Scientist: The target is an M23 family peptidase from Chryseobacterium, and the binder is a 93-residue minibinder.

The target sequence is: MMKYKLFIIAATIWSGCYSQKKLPMKDCSCYFNIDSLSQRPYYSPNYSLTINSDKPEIMSLSKGVVSKIINSNGVLSVIIRSDNLFYIYSDISVFSKKIKANKNVSKGDVIGKGIKSQNIYSSQLQIYKGSNIISDTNKYVSCEFIKK

The starting design is: NEERVIALKELSVELRADIEMTIRRWAREKGLPPYGKILPLEGEDEPSVRVLRLSEDRAIVSFYVENEGRVFRAILRTKGDDVLEWVIYPVPQ

Folding the sequences together gives this model.
Amino acid sequence: MMKYKLFIIAATIWSGCYSQKKLPMKDCSCYFNIDSLSQRPYYSPNYSLTINSDKPEIMSLSKGVVSKIINSNGVLSVIIRSDNLFYIYSDISVFSKKIKANKNVSKGDVIGKGIKSQNIYSSQLQIYKGSNIISDTNKYVSCEFIKK
Amino acid sequence: NEERVIALKELSVELRADIEMTIRRWAREKGLPPYGKILPLEGEDEPSVRVLRLSEDRAIVSFYVENEGRVFRAILRTKGDDVLEWVIYPVPQ
Repeated sequence: MMKYKLFIIAATIWSGCYSQKKLPMKDCSCYFNIDSLSQRPYYSPNYSLTINSDKPEIMSLSKGVVSKIINSNGVLSVIIRSDNLFYIYSDISVFSKKIKANKNVSKGDVIGKGIKSQNIYSSQLQIYKGSNIISDTNKYVSCEFIKK
Repeated sequence: NEERVIALKELSVELRADIEMTIRRWAREKGLPPYGKILPLEGEDEPSVRVLRLSEDRAIVSFYVENEGRVFRAILRTKGDDVLEWVIYPVPQ
């Protein structure tokens, strides 16, 4: 009996340390955009991850600095740079007050709100490492991944 | 004021993101799918752009974008990592 309790406690501790999960939206599900997986290797939102939630908030996956803000006719995007990683959050309806060029963000800070459609909030995520978009973006988030 | 052809990946990630959002905006305004494939320029083996430097931080960036098998020419005026002005128009096939 004591041995089982020790193993359970140890496993829980390891899981706790290992499972510091990056949640871009609360209780999220995610899938790759089908067009992002087509034969468009790189120029457009290839490997763009669509993230859905019943909660509006988009949270930064990293500490970093706001390196770029884009307003495309009211549809917002922000790049948060963390060393050689660039996190591009897109389909933002409104920014949090702290989202301004050259301002620091902390991991977990609310960046803004996703776009609402039929009671679901959605946003998009791309990650670059240096010059190159990564193709396994779903492994950087703790969302329920849905193959489409 | 030299004109150069460079690979798309040689542009900063910030400028590439702004270009991508510009293409999405243009596509939406035209009732097209909100994406676009930047094509290699003639003689290039990867997506590429033509850059004409106007000053230290200002340039004209031009390229071809494909949308649903149609080819369009894009001409952008940039300052640093920002797209200031753009025009995108079809190219005869």

Where do they meet?

Colleague: On a set of target strands and the neighboring loops. The strands expose Ile70, Ile79, Phe86, Ile88 and Tyr128 beside polar residues such as Ser77, Ser90 and Asp91, and a loop presents Tyr42, Tyr43 and Ser44. All structures and binding effects here are computed predictions, not laboratory measurements.

Scientist: What happens with leucine in place of the binder's Ile38?

Colleague: Ile38, on strand 2, has no lasting contact with the target. Predicted binding is unchanged. Leucine makes none either, which probably explains the indifference. The starting sequence remains the working design, which changes only when a variant improves on it.

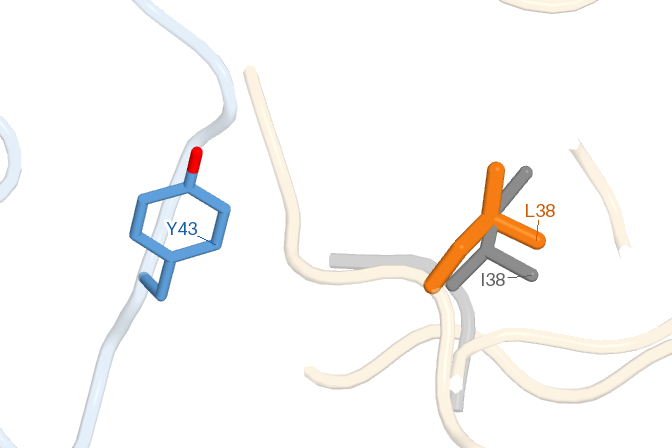
Leucine (orange) in place of Ile38 (gray), with target Tyr43 (blue). Dashes in these pictures mark polar contacts in a single prediction; the text counts only contacts that most of the models share.

Scientist: And phenylalanine in place of Tyr35?

Colleague: This loop tyrosine rests against target Asp35. The edit is expected neither to help nor to hurt. Phenylalanine touches target Asn33 and Asp35, so the hydroxyl seems dispensable in this pose.

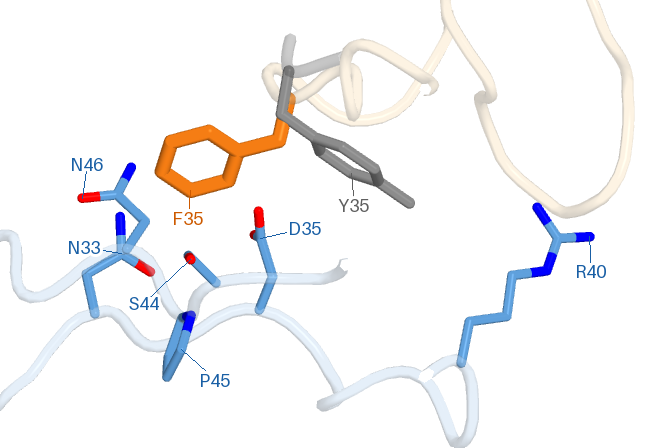
Phenylalanine in place of Tyr35, near target Asn33 and Asp35.

Scientist: What about glutamine in place of Ala17, asparagine in place of Pro33 and threonine in place of Pro47?

Colleague: Ala17, on helix 1, only grazes target Ile70, Ile79 and Ile88. In the loops, Pro33 has no steady contact and Pro47 brushes target Tyr42. This variant is predicted to improve binding and becomes the working design.

Gln17 lies against all three isoleucines and hydrogen bonds to target Ser77 and Ser90, while the new loop residues make little or no contact. Binder Met21 also gains target Ser72 and Val75, and binder Tyr35 bonds to target Gln124. Glutamine plausibly fills space that alanine leaves empty, though no variant isolates it.

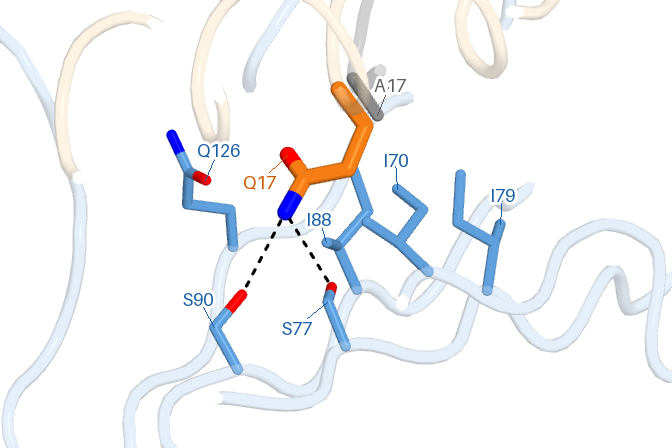
Glutamine in place of Ala17, among target Ile70, Ser77, Ile79, Ile88 and Ser90.

Scientist: How does phenylalanine in place of Gln17 fare, with threonine in place of Lys37?

Colleague: Gln17 has the contacts just described, and Lys37, on strand 2, touches target Ser44. The calculation has no clear preference. The pose shifts, with Phe17 against the isoleucines and Ser77, and Thr37 against target Tyr42 and Tyr43. Nonpolar packing may offset the lost hydrogen bonds.

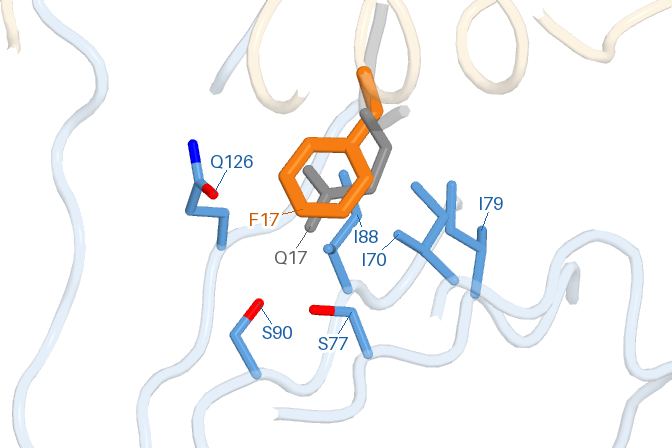
Phenylalanine in place of Gln17, with target Ile70, Ser77, Ile79 and Ile88.

Scientist: And tyrosine in place of Trp86?

Colleague: The binder's Trp86, on strand 6, has no persistent target contact. The edit is predicted to weaken binding. Tyrosine has none either, so the contacts don't explain this; an effect on the binder's own fold is possible.

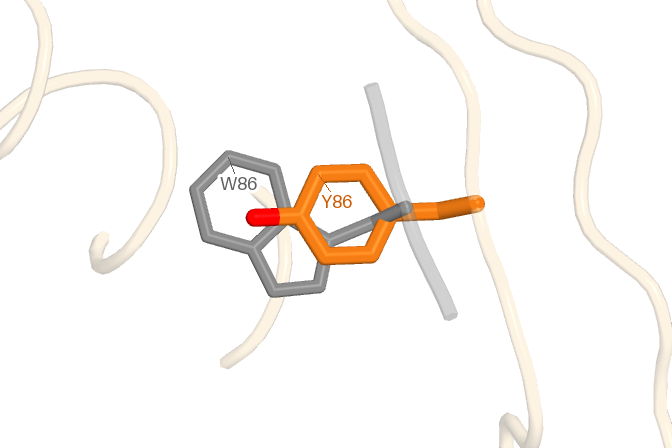
Tyrosine in place of Trp86, with no target residue close enough to show.

Scientist: What of isoleucine in place of Lys9 and arginine in place of Gln17?

Colleague: Lys9, in a loop, bonds through its backbone to target Ser131, and Gln17 spans the isoleucines and serines. Predicted binding is greatly reduced. Ile9 keeps the backbone bond. Arg17 still meets the isoleucines and Ser90, but bonds to target Gln126 instead of Ser77. A charge beside nonpolar side chains may be costly, although either edit could be responsible.

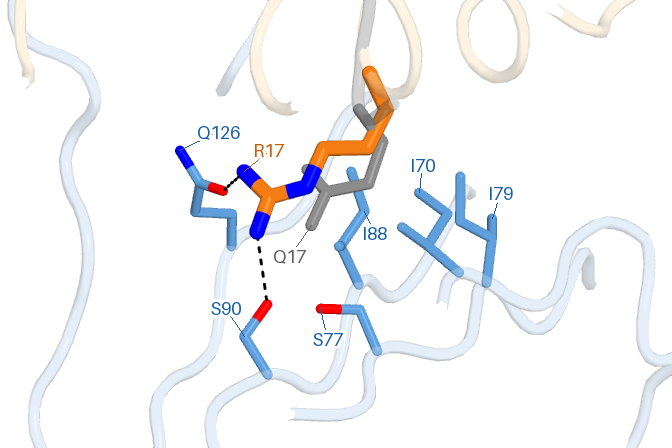
Arginine in place of Gln17, near target Ile79, Ser90 and Gln126.

Scientist: And valine in place of Pro40?

Colleague: Pro40, on strand 2, leans on target Tyr42. The edit is favored by the calculation and joins the working design. Val40 has no steady contact in this model, but binder Glu20 gains a hydrogen bond to target Asn46, and binder Tyr35 switches its bond from target Gln124 to Asp91. The benefit looks indirect, perhaps because valine suits a strand better than proline does.

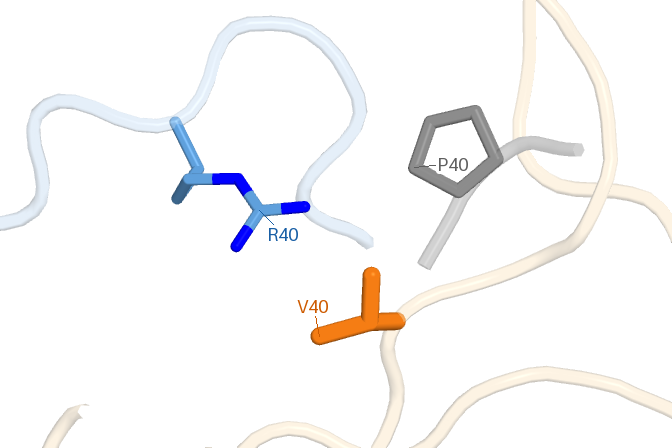
Valine in place of Pro40, with the old binder laid onto the new pose near target Arg40.

Scientist: What about histidine in place of Lys37 and glutamate in place of Arg58?

Colleague: Lys37 now touches target Asp35, while Arg58, on strand 4, has no regular target partner. The pair is predicted to strengthen binding, and both edits enter the working design. His37 just skims target Ile34 and Asn46, and Glu58 stays unengaged. Elsewhere, binder Arg24 gains hydrogen bonds to target Ser48 and Ser90, as Gln17 loses its bond to Ser90. That rearrangement may be the benefit, but neither edit can be credited alone.

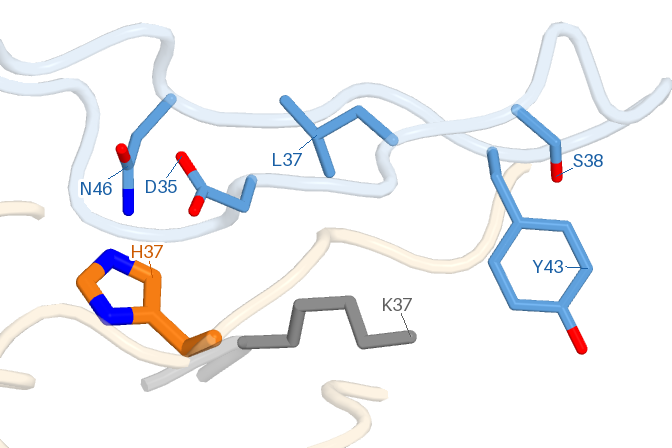
Histidine in place of Lys37, near target Asp35 and Asn46.

Scientist: And asparagine in place of Glu20, with leucine in place of Met21?

Colleague: Both are on helix 1. Glu20 lightly touches target Asn46 and Gln126, and Met21 lies across target Ile70, Ser72, Val75 and Ser77. The variant is expected to hurt binding. Asn20 bonds to Gln126, but Leu21 misses Val75 and Ser77, and binder Arg24 loses its links to target Ser90, Asp91 and Gln124. Branched leucine may lack methionine's reach, or Asn20 may disturb Arg24.

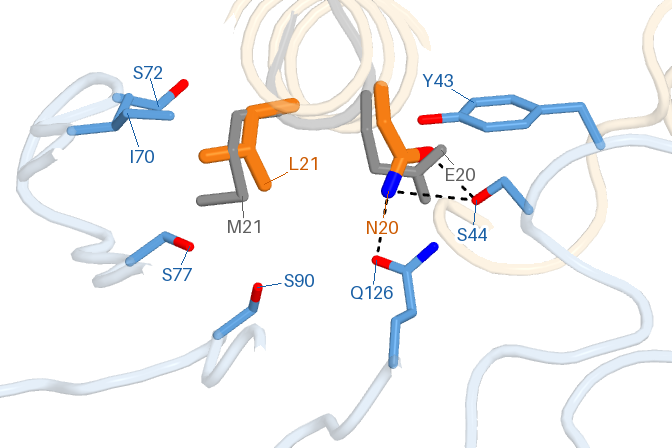
Leucine in place of Met21 and asparagine in place of Glu20, near target Ile70, Ser72 and Gln126.

Scientist: What comes of alanine in place of Val13 and phenylalanine in place of Leu39?

Colleague: Val13, on helix 1, sits against target Phe86 and Tyr128. Leu39, on strand 2, pairs backbone to backbone with target Ser44. The calculation disfavors this variant. Both new residues keep those contacts, but binder Glu66 loses its hydrogen bond to target Tyr43. Alanine may cover the aromatic rings less well, though the edits aren't separated.

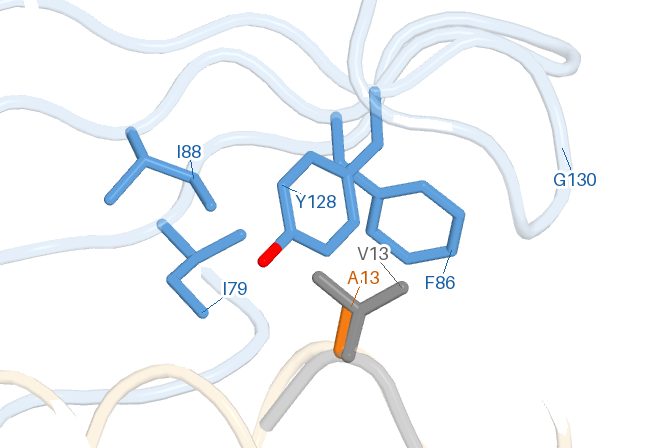
Alanine in place of Val13, beside target Phe86 and Tyr128.

Scientist: How about lysine in place of Val13, methionine in place of Gln17 and glutamate in place of Gly36?

Colleague: Val13 meets those rings, Gln17 the isoleucines and Ser77, and the loop residue Gly36 grazes target Ile34. Together the edits are predicted to impair binding severely. Lys13 and Met17 keep similar neighbors, without the hydrogen bond to Ser77, and Glu36 brushes target Asn33. The pose shifts, binder Glu14 loses its bond to target Ser67, and Met21 leaves target Ser72 and Val75. Putting a charge on the nonpolar patch could contribute.

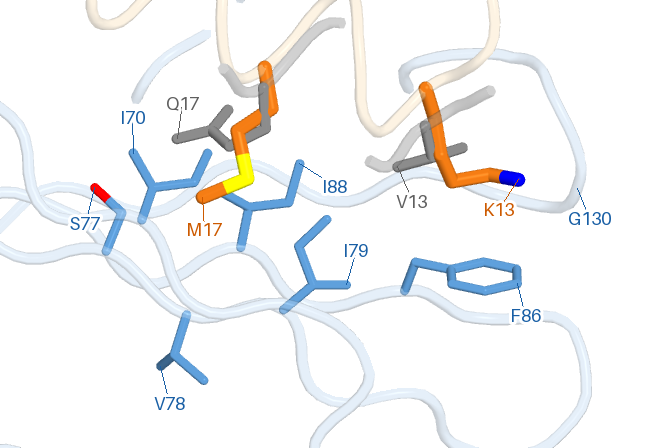
Methionine in place of Gln17 and lysine in place of Val13, near target Ile70, Ile79 and Phe86.

Scientist: And tryptophan in place of Gln17, leucine in place of Tyr35 and phenylalanine in place of Leu41?

Colleague: Gln17 sits as before, and Tyr35 contacts target Asn33, Asp91 and Gln124. Leu41, in a loop, shares a backbone hydrogen bond with target Tyr42 and nestles against it and Tyr43. Predicted binding falls sharply. Trp17 keeps glutamine's contacts and adds target Gln126, but Leu35 disengages and Phe41 hardly reaches Tyr42. The lost loop contacts, tryptophan's bulk or both may be to blame.

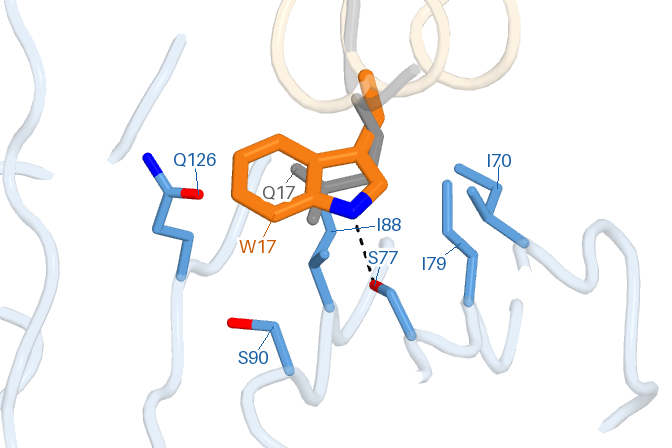
Tryptophan in place of Gln17, with target Ile70, Ser77 and Gln126.

Scientist: What about leucine in place of Val13 and asparagine in place of His37?

Colleague: Val13 touches target Phe86 and Tyr128, while His37 makes only glancing contact with target Ile34 and Asn46. This pair is predicted to weaken binding. Leu13 additionally reaches target Ile79 and Ile88, and Asn37 has no steady partner. Binder Glu14 and Arg24 lose their bonds to target Ser67 and Ser48, respectively, so the larger residue may nudge the helix.

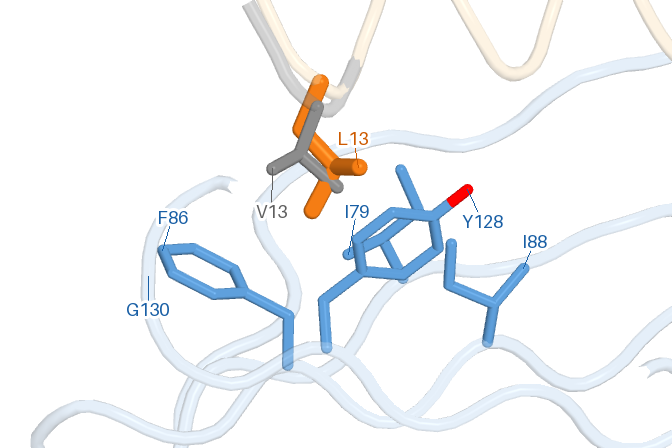
Leucine in place of Val13, among target Ile79, Phe86, Ile88 and Tyr128.

Scientist: And serine in place of Arg24?

Colleague: Arg24, on helix 1, hydrogen bonds to target Ser48, Ser90 and Gln126, forms a salt bridge with Asp91 and lies along Gln124. Predicted binding is reduced. Serine keeps none of these contacts, presumably because it is uncharged and too short to reach the polar cluster.

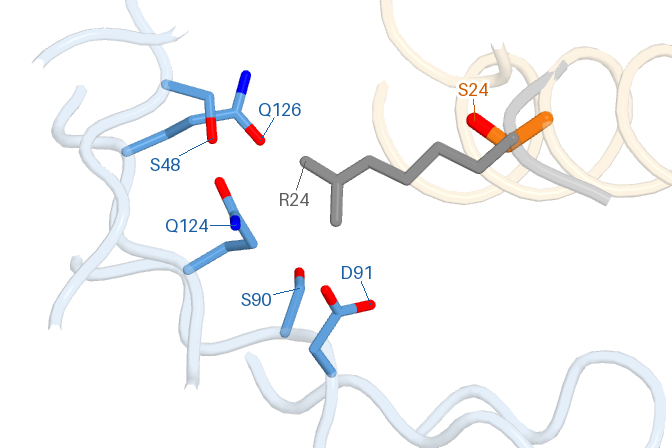
Serine in place of Arg24, with target Ser48, Ser90, Asp91 and Gln126.

Scientist: What happens with histidine in place of Tyr35 and aspartate in place of Glu66?

Colleague: Tyr35 bonds to target Asp91 and touches Asn33 and Gln124. Glu66, on strand 4, forms a salt bridge with target Arg40 and a hydrogen bond with Tyr43. Binding is expected to stay about the same. Both replacements retain these interactions, probably because they preserve a hydrogen-bonding ring and a negative charge.

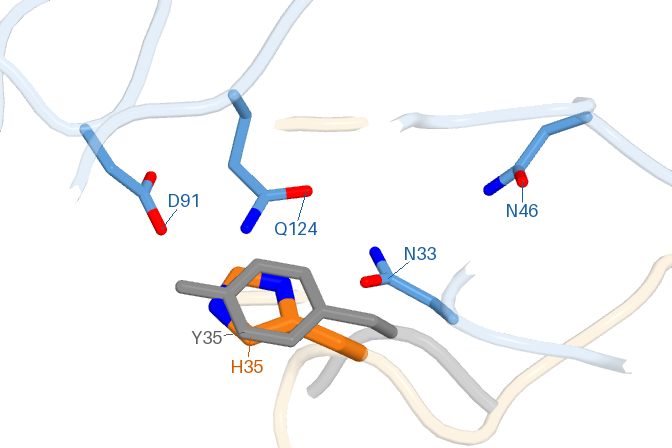
Histidine in place of Tyr35, near target Asn33, Asp91 and Gln124.

Scientist: And leucine in place of Arg16, with proline in place of Leu39?

Colleague: Arg16, on helix 1, rests on target Tyr128 and bonds to the backbone of Ser131, while Leu39 has its backbone bond to target Ser44. The calculation is neutral on this variant. Both bonds go, but Leu16 still covers Tyr128 and Pro39 meets target Pro45, so packing may compensate.

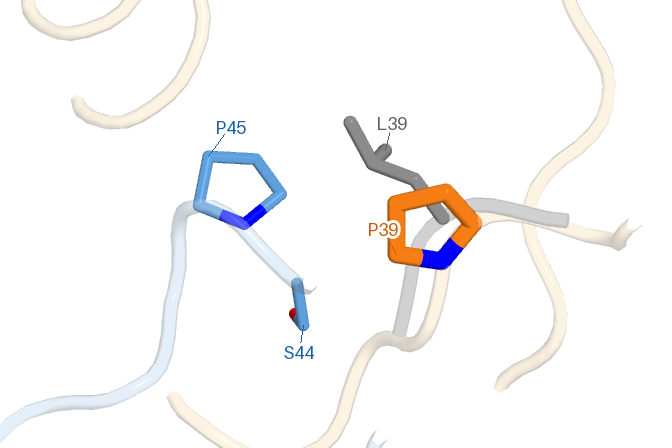
Proline in place of Leu39, beside target Ser44 and Pro45.

Scientist: What about methionine in place of Val13?

Colleague: Valine again starts against target Phe86 and Tyr128. The edit is predicted to impair binding. Methionine adds target Ile88, yet binder Glu14 loses its bond to target Ser67, and Arg24 its bond to target Gln126. As with leucine and lysine, a longer side chain here seems to unsettle the helix's other contacts.

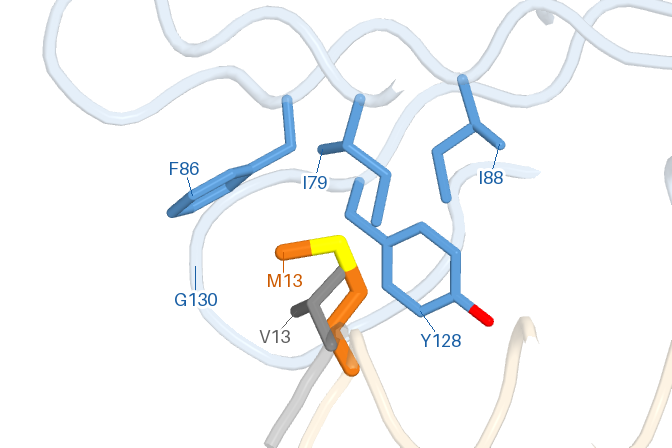
Methionine in place of Val13, with target Phe86, Ile88 and Tyr128.

Scientist: And lysine in place of Arg16, asparagine in place of Tyr35 and glutamate in place of Ile38?

Colleague: Arg16 contacts target Tyr128 and Ser131, and Tyr35 meets target Asn33, Asp91 and Gln124. Ile38 now lies against target Leu37, Tyr43 and Pro45. Predicted binding is essentially unchanged. Lys16 keeps arginine's contacts, Asn35 bonds to Asn33 and Gln124, and Glu38 forms a salt bridge with target Arg40. However, binder Arg24 and Arg28 lose their salt bridges to Asp91, so gains and losses may cancel.

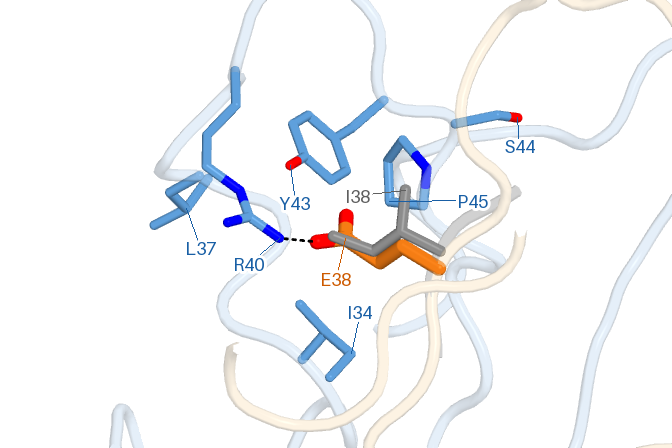
Glutamate in place of Ile38, near target Arg40, Tyr43 and Pro45.

Scientist: Which design is best overall?

Colleague: The working design carrying Gln17, Asn33, His37, Val40, Thr47 and Glu58. Its predicted binding is far better than that of the starting design, and its interface is modelled with confidence.

Its sequence is: NEERVIALKELSVELRQDIEMTIRRWAREKGLNPYGHILVLEGEDETSVRVLRLSEDEAIVSFYVENEGRVFRAILRTKGDDVLEWVIYPVPQ

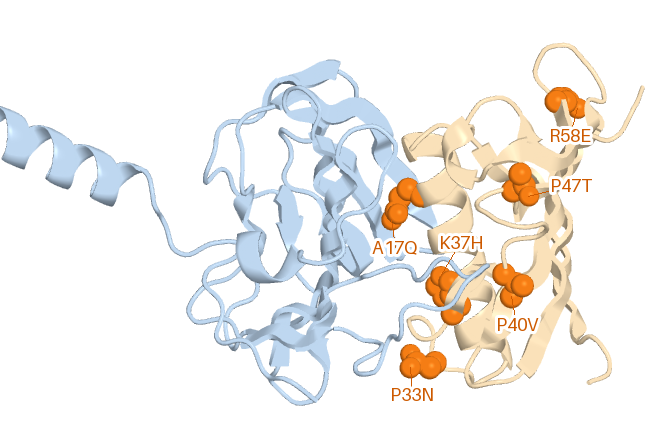
The final complex, with the target pale blue, the binder pale orange and side chains that differ from the start as orange spheres.

Scientist: So what does this target want from a binder?

Colleague: The predictions favor a helix laid across its strands. On the binder, that means compact valine at 13 against target Phe86 and Tyr128, and an uncharged residue at 17 that reaches the isoleucines, with glutamine favored and phenylalanine tolerated in one combination. Flexible Met21 covers target Ile70 and Val75, and long, positive Arg24 reaches the cluster around target Asp91.

A second patch pairs the backbone of binder residues 39 and 41 with target Ser44 and Tyr42, supported by an acidic residue at 66, and the calculation prefers valine to proline at binder position 40. Binder positions 16, 35 and 38 accept some variety.

The predictions argue against enlarging Val13, shortening Arg24 or putting tyrosine in place of binder Trp86. Variants with alanine at 13, a positive charge at 13 or 17, methionine or tryptophan at 17, or leucine at 21 are also disfavored, though always alongside other edits. Extra contact at one position is not expected to help if it costs the helix its fit elsewhere.